# Mutating a nanobody against a gene transfer agent family protein

Target, a gene transfer agent family protein from Alphaproteobacteria (possibly a single domain): MSKGNELCNPARGEVAITLQGRRHVLCPSFAALAAAEAEGKPILALVEEAAEGRTRLSDIAHLFHFCLVADGKERRLTPAELGEAILKSGLAEALAAYRRLLEAALCGDRKEADGG

Starting nanobody: QVQLQESGGGLVQPGGSLRLSCAASGFTISKYATGWFRQAPGKEREFVAASNWILGRTNYADSVKGRFTISTDNAKNTVYLQMNSLNSGDTAVYYCAASRSLFAPADDLDGYDYWGQGTQVTVSS

Predicted structure:
Amino acid sequence: MSKGNELCNPARGEVAITLQGRRHVLCPSFAALAAAEAEGKPILALVEEAAEGRTRLSDIAHLFHFCLVADGKERRLTPAELGEAILKSGLAEALAAYRRLLEAALCGDRKEADGG
Amino acid sequence: QVQLQESGGGLVQPGGSLRLSCAASGFTISKYATGWFRQAPGKEREFVAASNWILGRTNYADSVKGRFTISTDNAKNTVYLQMNSLNSGDTAVYYCAASRSLFAPADDLDGYDYWGQGTQVTVSS
């Protein structure tokens, strides 16, 4: 049970995922999304495909590659490495995290009154 | 507090119209999927209409298609349900709901995170 360290910041759109027993944080920053678009599909195309239930594993791995937040480690996983890690860890969790990244990108900071 | 507040219900004759309002406070309603559900006495809550304003996808239950229209006024942070050609089968408590998920099925009650208290619509001669 994690206490404080490596907690995601939902106000910044950060999303946690566990891949092969390691916790990762994903952030849909402008720089990350712009880099992902430069080497792939527009974000809005990814959104449309997700809304239609047509998301591809390669799209998940691609977006994750650009959105991973460095934690002091030196090497960023490639899309191929992420695809393999996703398969070994379970596609369902990765798809849920992917959808949360797209939601954060589309909606921005969805300020809510103190959740109570 | 996050809150949804319905209004606009009442008594109407068959063939009549009503517009329900759902005012949101504590969050920006247009950034959520929003929907309307209804519950008649002794029955389960059922889907009426929903829209994902960001994705532009709108869904209606078959029983209300062509008669009901969901819309939003973002300046007022309010969602509306325009109900036309009302009949006795439309008598129910109407609930407004909102979901953080933009990709969940529109008619899945479990996918909605916030619910209003409901407003009564009664169609009688």

The site on the target comprised a helical surface (Val47, Ala50 to Glu52, Arg99, Leu102, Glu103, Leu106, Cys107) and a charged loop (Asp109 to Gly115). At the start, the binder's CDR2 met the helices, CDR1 lay mainly along the loop, and CDR3 reached both. Numbering is sequential along each chain, with no antibody scheme.

All structures and binding outcomes here were computed; none was measured. Each mutant was made from, and compared with, the best design so far, called the incumbent.

Mutant 1. S101R was predicted to bind about as well as the starting design and was not kept. Serine and arginine at this CDR3 position both only grazed target Glu103, so the added positive charge gained no salt bridge. Neighbouring binder Leu102 lost its packing against target Cys107.

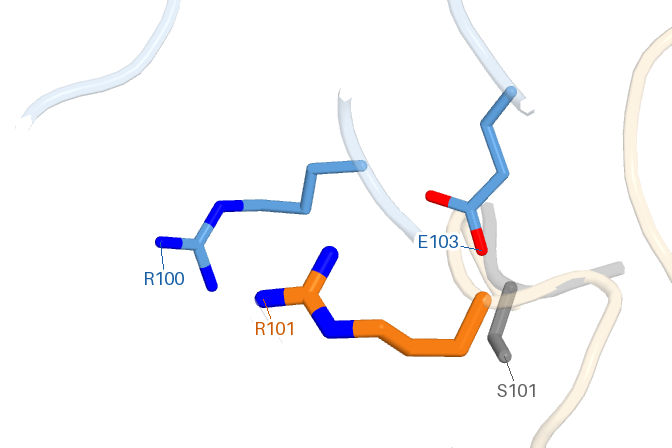
S101R beside target Arg100 and Glu103, with the old side chain gray, the new one orange and target residues blue. Only one of the repeated predictions is pictured each time, with dashes for its possible hydrogen bonds; the discussion ignores those that don't recur across predictions.

Mutant 2. I54V, L102R and F103E together were predicted to bind far more weakly and were dropped. In the incumbent, binder Ile54 and Leu102 covered target Leu106 and Cys107, while Phe103 nestled among target Val47, Ala50, Ala51, Arg99, Leu102 and Glu103. The mutant could not be placed reliably. Putting two charges on this largely nonpolar surface was a likely cause, although no mutation was isolated.

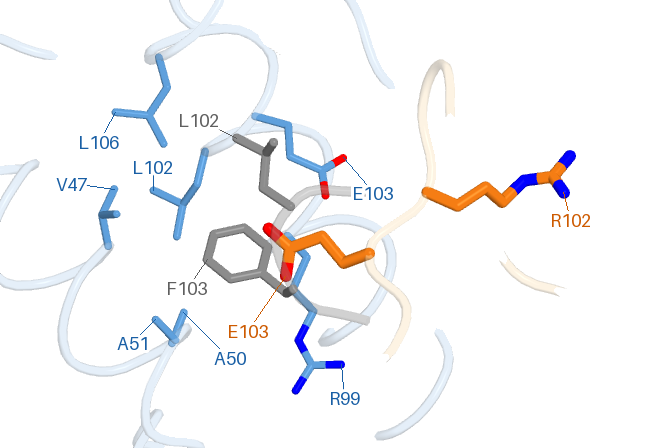
F103E and L102R overlaid on the incumbent's pose, with target Val47, Ala50, Ala51, Arg99, Leu102, Glu103 and Leu106.

Mutant 3. K31S gave weaker predicted binding, so the incumbent stayed. Lys31 in CDR1 had hydrogen-bonded to the backbone of target Cys107 and engaged target Arg110 through packing and a backbone hydrogen bond. Serine was probably too short to do all this, but the mutant's position on the target was too uncertain to tell.

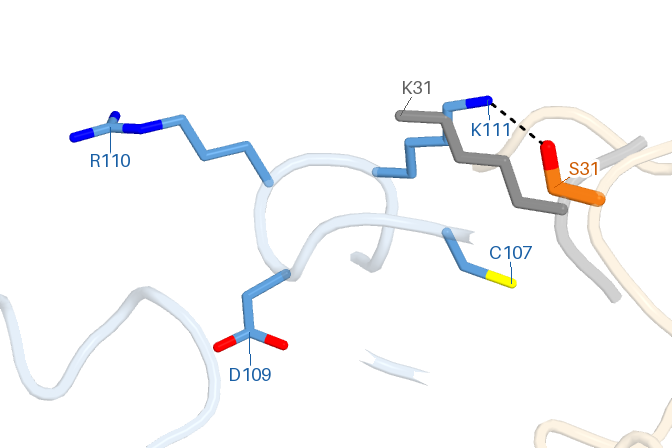
K31S with target Cys107, Asp109, Arg110 and Lys111.

Mutant 4. S101H was predicted to bind more tightly and became the incumbent. Like serine and arginine, histidine merely brushed target Glu103, and binder Leu102 again came away from target Cys107. The contacts did not explain why histidine helped where arginine had not.

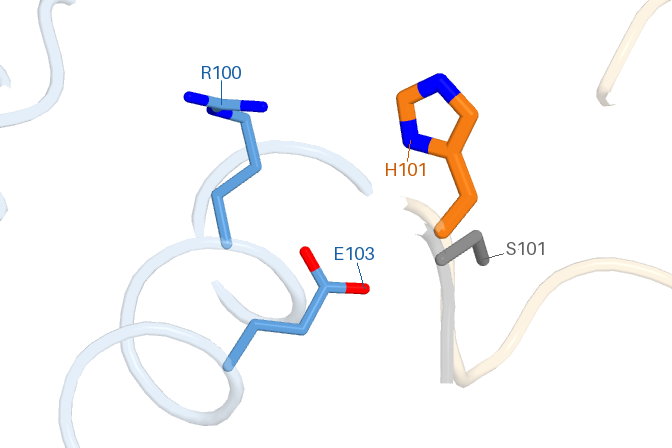
S101H beside target Arg100 and Glu103.

Mutant 5. G111E left predicted binding essentially unchanged and was set aside. Neither glycine nor glutamate at this CDR3 position made a lasting contact with the target, consistent with the neutral result.

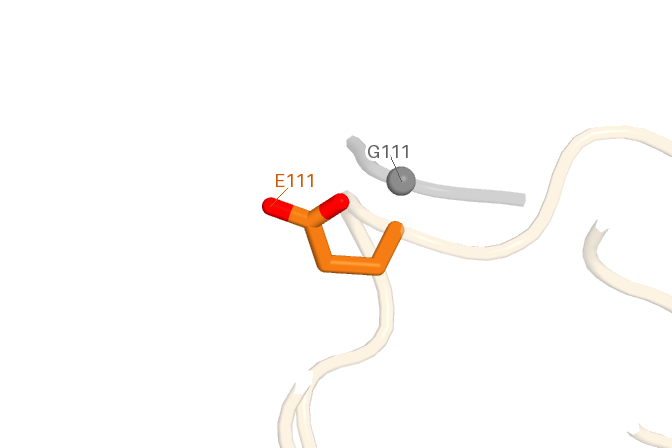
G111E, with no target residue near enough to draw.

Mutant 6. With F27L, L55S and L102I, the nanobody was predicted to bind worse, and none was kept. Binder Ile102 preserved leucine's packing and backbone hydrogen bond with target Glu103. The light contacts of Phe27 with target Glu112, and of Leu55 with target Val47, Ala51 and Leu106, disappeared. Binder Ile54 also lost target Cys107, and Arg57 lost target Ala51. This suggested a loosened CDR2, though the three effects could not be separated.

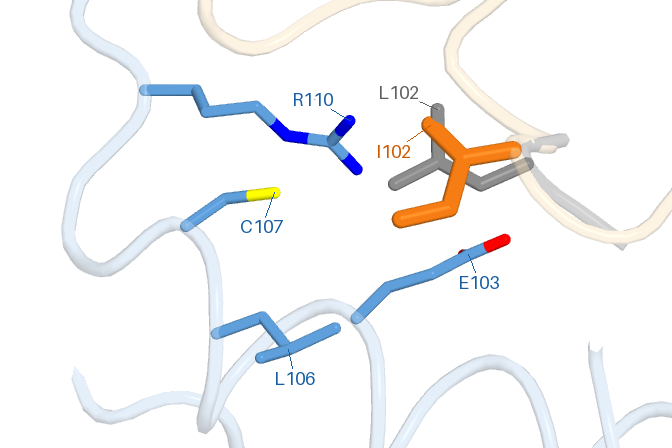
L102I with target Glu103, Leu106, Cys107 and Arg110.

Mutant 7. I54Y was predicted to bind more weakly and was discarded. Tyrosine lay against target Leu106 and Cys107 as isoleucine had, and binder Leu55 even gained packing against target Ala51. The contacts showed no obvious penalty; perhaps a bulky ring suited this CDR2 position less than a compact aliphatic group.

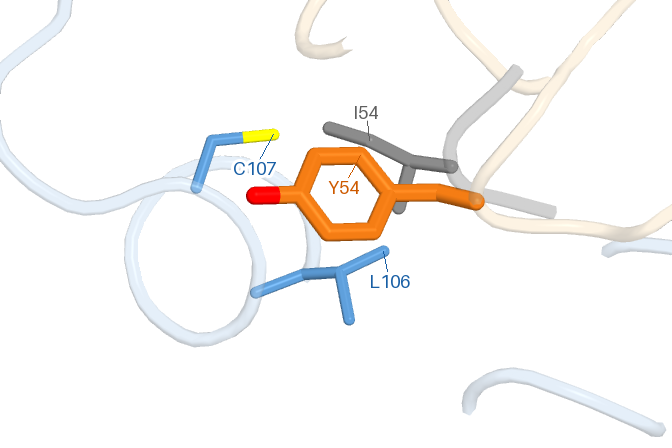
I54Y with target Leu106 and Cys107.

Mutant 8. W53Y was predicted to bind better and was carried forward. Neither aromatic residue at this CDR2 position touched the target consistently. Binder Lys31 lost a hydrogen bond to the backbone of target Asp109, and Ile54 lost its packing against target Cys107. The contacts therefore did not account for the gain, though an effect on CDR2 shape was possible.

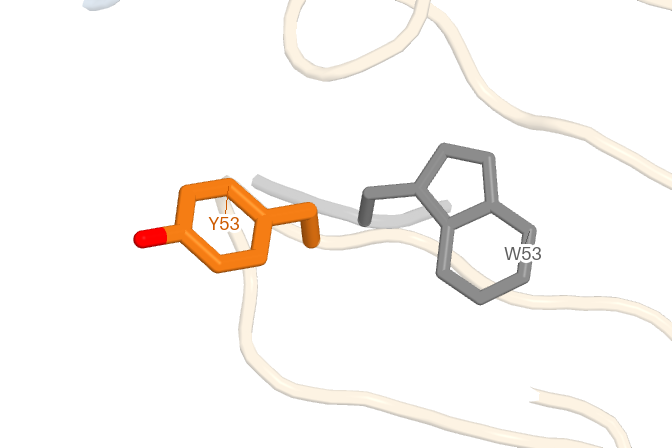
W53Y, with no target residue near enough to draw.

Mutant 9. K31G made predicted binding far weaker, and lysine was retained. Glycine kept the backbone hydrogen bond to target Arg110 but lost both the packing against it and the hydrogen bond to the backbone of target Cys107. Together with K31S, this suggested that lysine's reach mattered where the target's helix meets its loop.

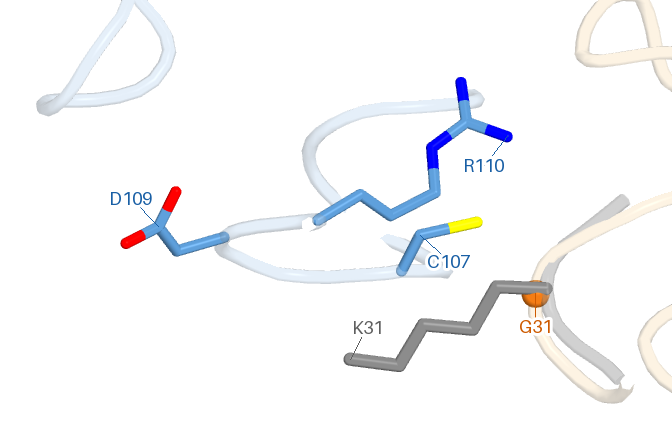
K31G with target Cys107, Asp109 and Arg110.

Mutant 10. Y32D was predicted to bind far worse and was rejected. Tyr32 in CDR1 had rested against target Arg110 and hydrogen-bonded to target Glu112. No dependable arrangement emerged for the mutant complex. Aspartate removed the ring and would plausibly have been repelled by Glu112.

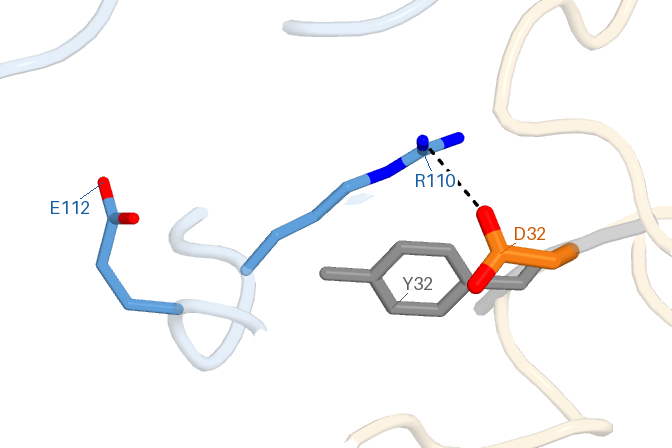
Y32D with target Arg110 and Glu112.

Mutant 11. Combining I54V, L109Q and G111E gave tighter predicted binding and a new incumbent. Binder Val54 packed against target Leu106 and Cys107, whereas isoleucine had by then reached only Leu106. Binder Arg57 lost its packing against target Ala51. CDR3 positions 109 and 111 had no persistent target contact before or after. Valine's fit was one possible explanation, and a more polar CDR3 another, although G111E alone had been neutral earlier.

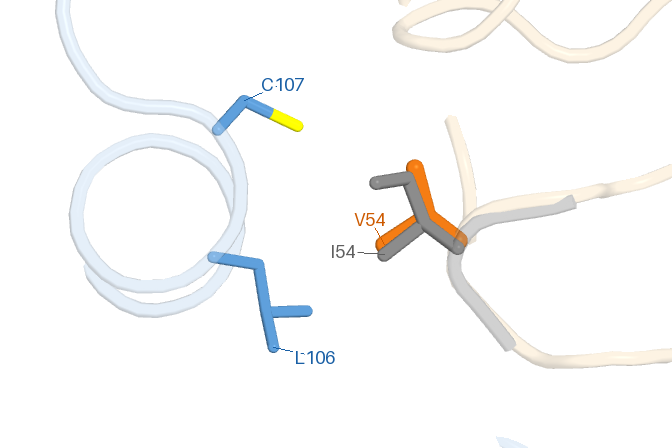
I54V with target Leu106 and Cys107.

Mutant 12. R100M was predicted to bind more weakly, leaving the incumbent in place. At this CDR3 position, methionine kept the backbone hydrogen bond to target Arg110 but could not replace arginine's salt bridge with target Glu112. That glutamate also lost its hydrogen bonds with binder Tyr32 and Tyr114 and its packing with Tyr32, which gained a hydrogen bond to the backbone of target Arg110. The salt bridge thus appeared to organize a wider network.

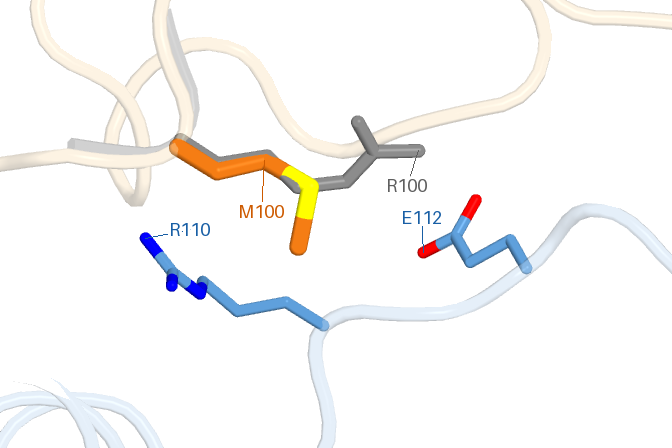
R100M with target Arg110 and Glu112.

Mutant 13. For R57Y, predicted binding was worse, and the mutation was dropped. In the incumbent, Arg57 of CDR2 formed a salt bridge with target Glu52, whereas tyrosine found no stable partner. Loss of the charge pair was the simplest reading.

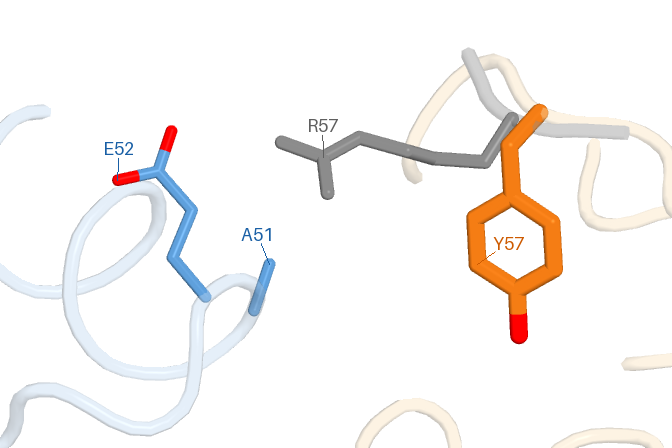
R57Y with target Ala51 and Glu52.

Mutant 14. I29V, V54I and H101S together were predicted to bind worse and were not adopted. Binder position 29 stayed out of regular contact, Ile54 kept target Leu106 but lost Cys107, and Ser101 still skimmed target Glu103. Binder Gln1 gained a backbone-to-backbone hydrogen bond with target Asp114. The decline fitted the earlier preference for His101, but the other mutations could have contributed.

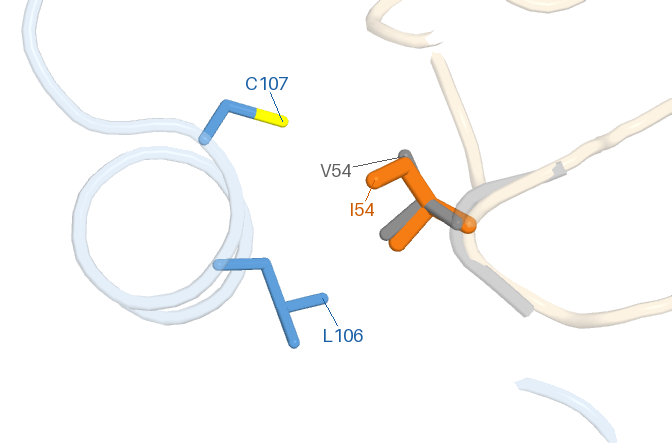
V54I with target Leu106 and Cys107.

Mutant 15. L55S alone was predicted to bind far more weakly, so leucine stayed. It had touched target Val47, Ala51 and Leu106 only lightly, and serine gave up those contacts. Losses spread further: binder Val54 no longer packed against target Cys107, nor Tyr32 against target Glu112, and Gly26 lost its backbone hydrogen bond with target Ala113. Leu55 may have helped seat the whole nanobody, which would also fit mutant 6.

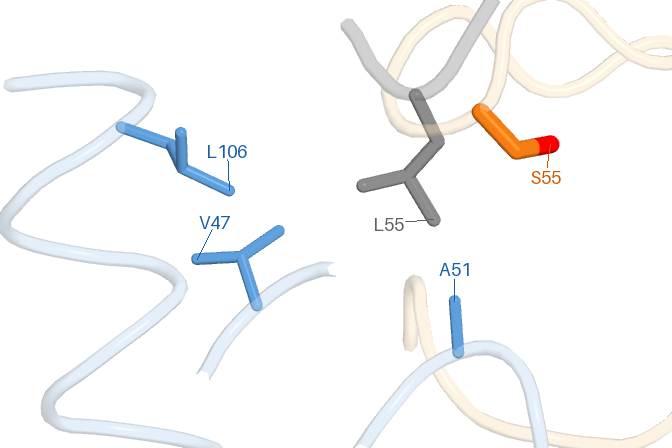
L55S with target Val47, Ala51 and Leu106.

The best design overall was mutant 11, carrying W53Y, I54V, S101H, L109Q and G111E. It was predicted to bind far more tightly than the start, with a confidently modelled interface.

Final nanobody: QVQLQESGGGLVQPGGSLRLSCAASGFTISKYATGWFRQAPGKEREFVAASNYVLGRTNYADSVKGRFTISTDNAKNTVYLQMNSLNSGDTAVYYCAASRHLFAPADDQDEYDYWGQGTQVTVSS

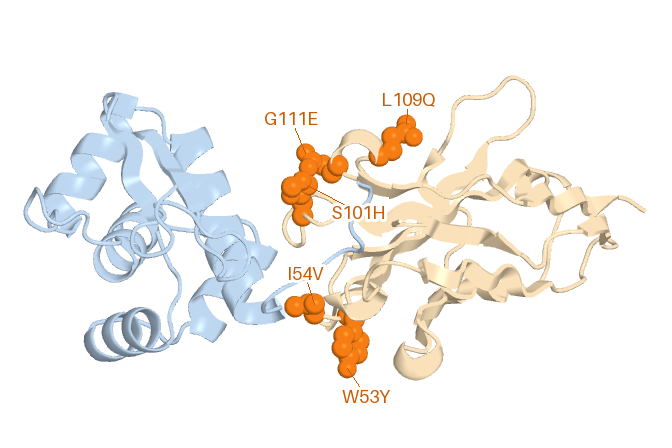
The final complex, with the target pale blue, the binder pale orange and side chains that differ from the start as orange spheres.

Along the target's charged loop, the predictions favored a long Lys31 reaching target Cys107 and Arg110, and a positive Arg100 joining the aromatic Tyr32 around target Glu112. Binder Tyr114 and the Gly26 backbone also held this loop, though neither was varied. On the helices, they favored nonpolar binder residues: Phe103 in the broad patch around target Val47, aliphatic side chains at 54 and 102, and Leu55 despite its light contact. Binder Arg57 added a charge pair with target Glu52. Tyr53 and His101 were preferred in the binder for reasons the contacts did not reveal.

The predictions argued against shortening binder residue 31, putting an acid at 32, tyrosine at 54 or serine at 55, and removing the positive charge at 57 or 100. Charges at 102 and 103 also looked unfavorable, although they were tested only in combination.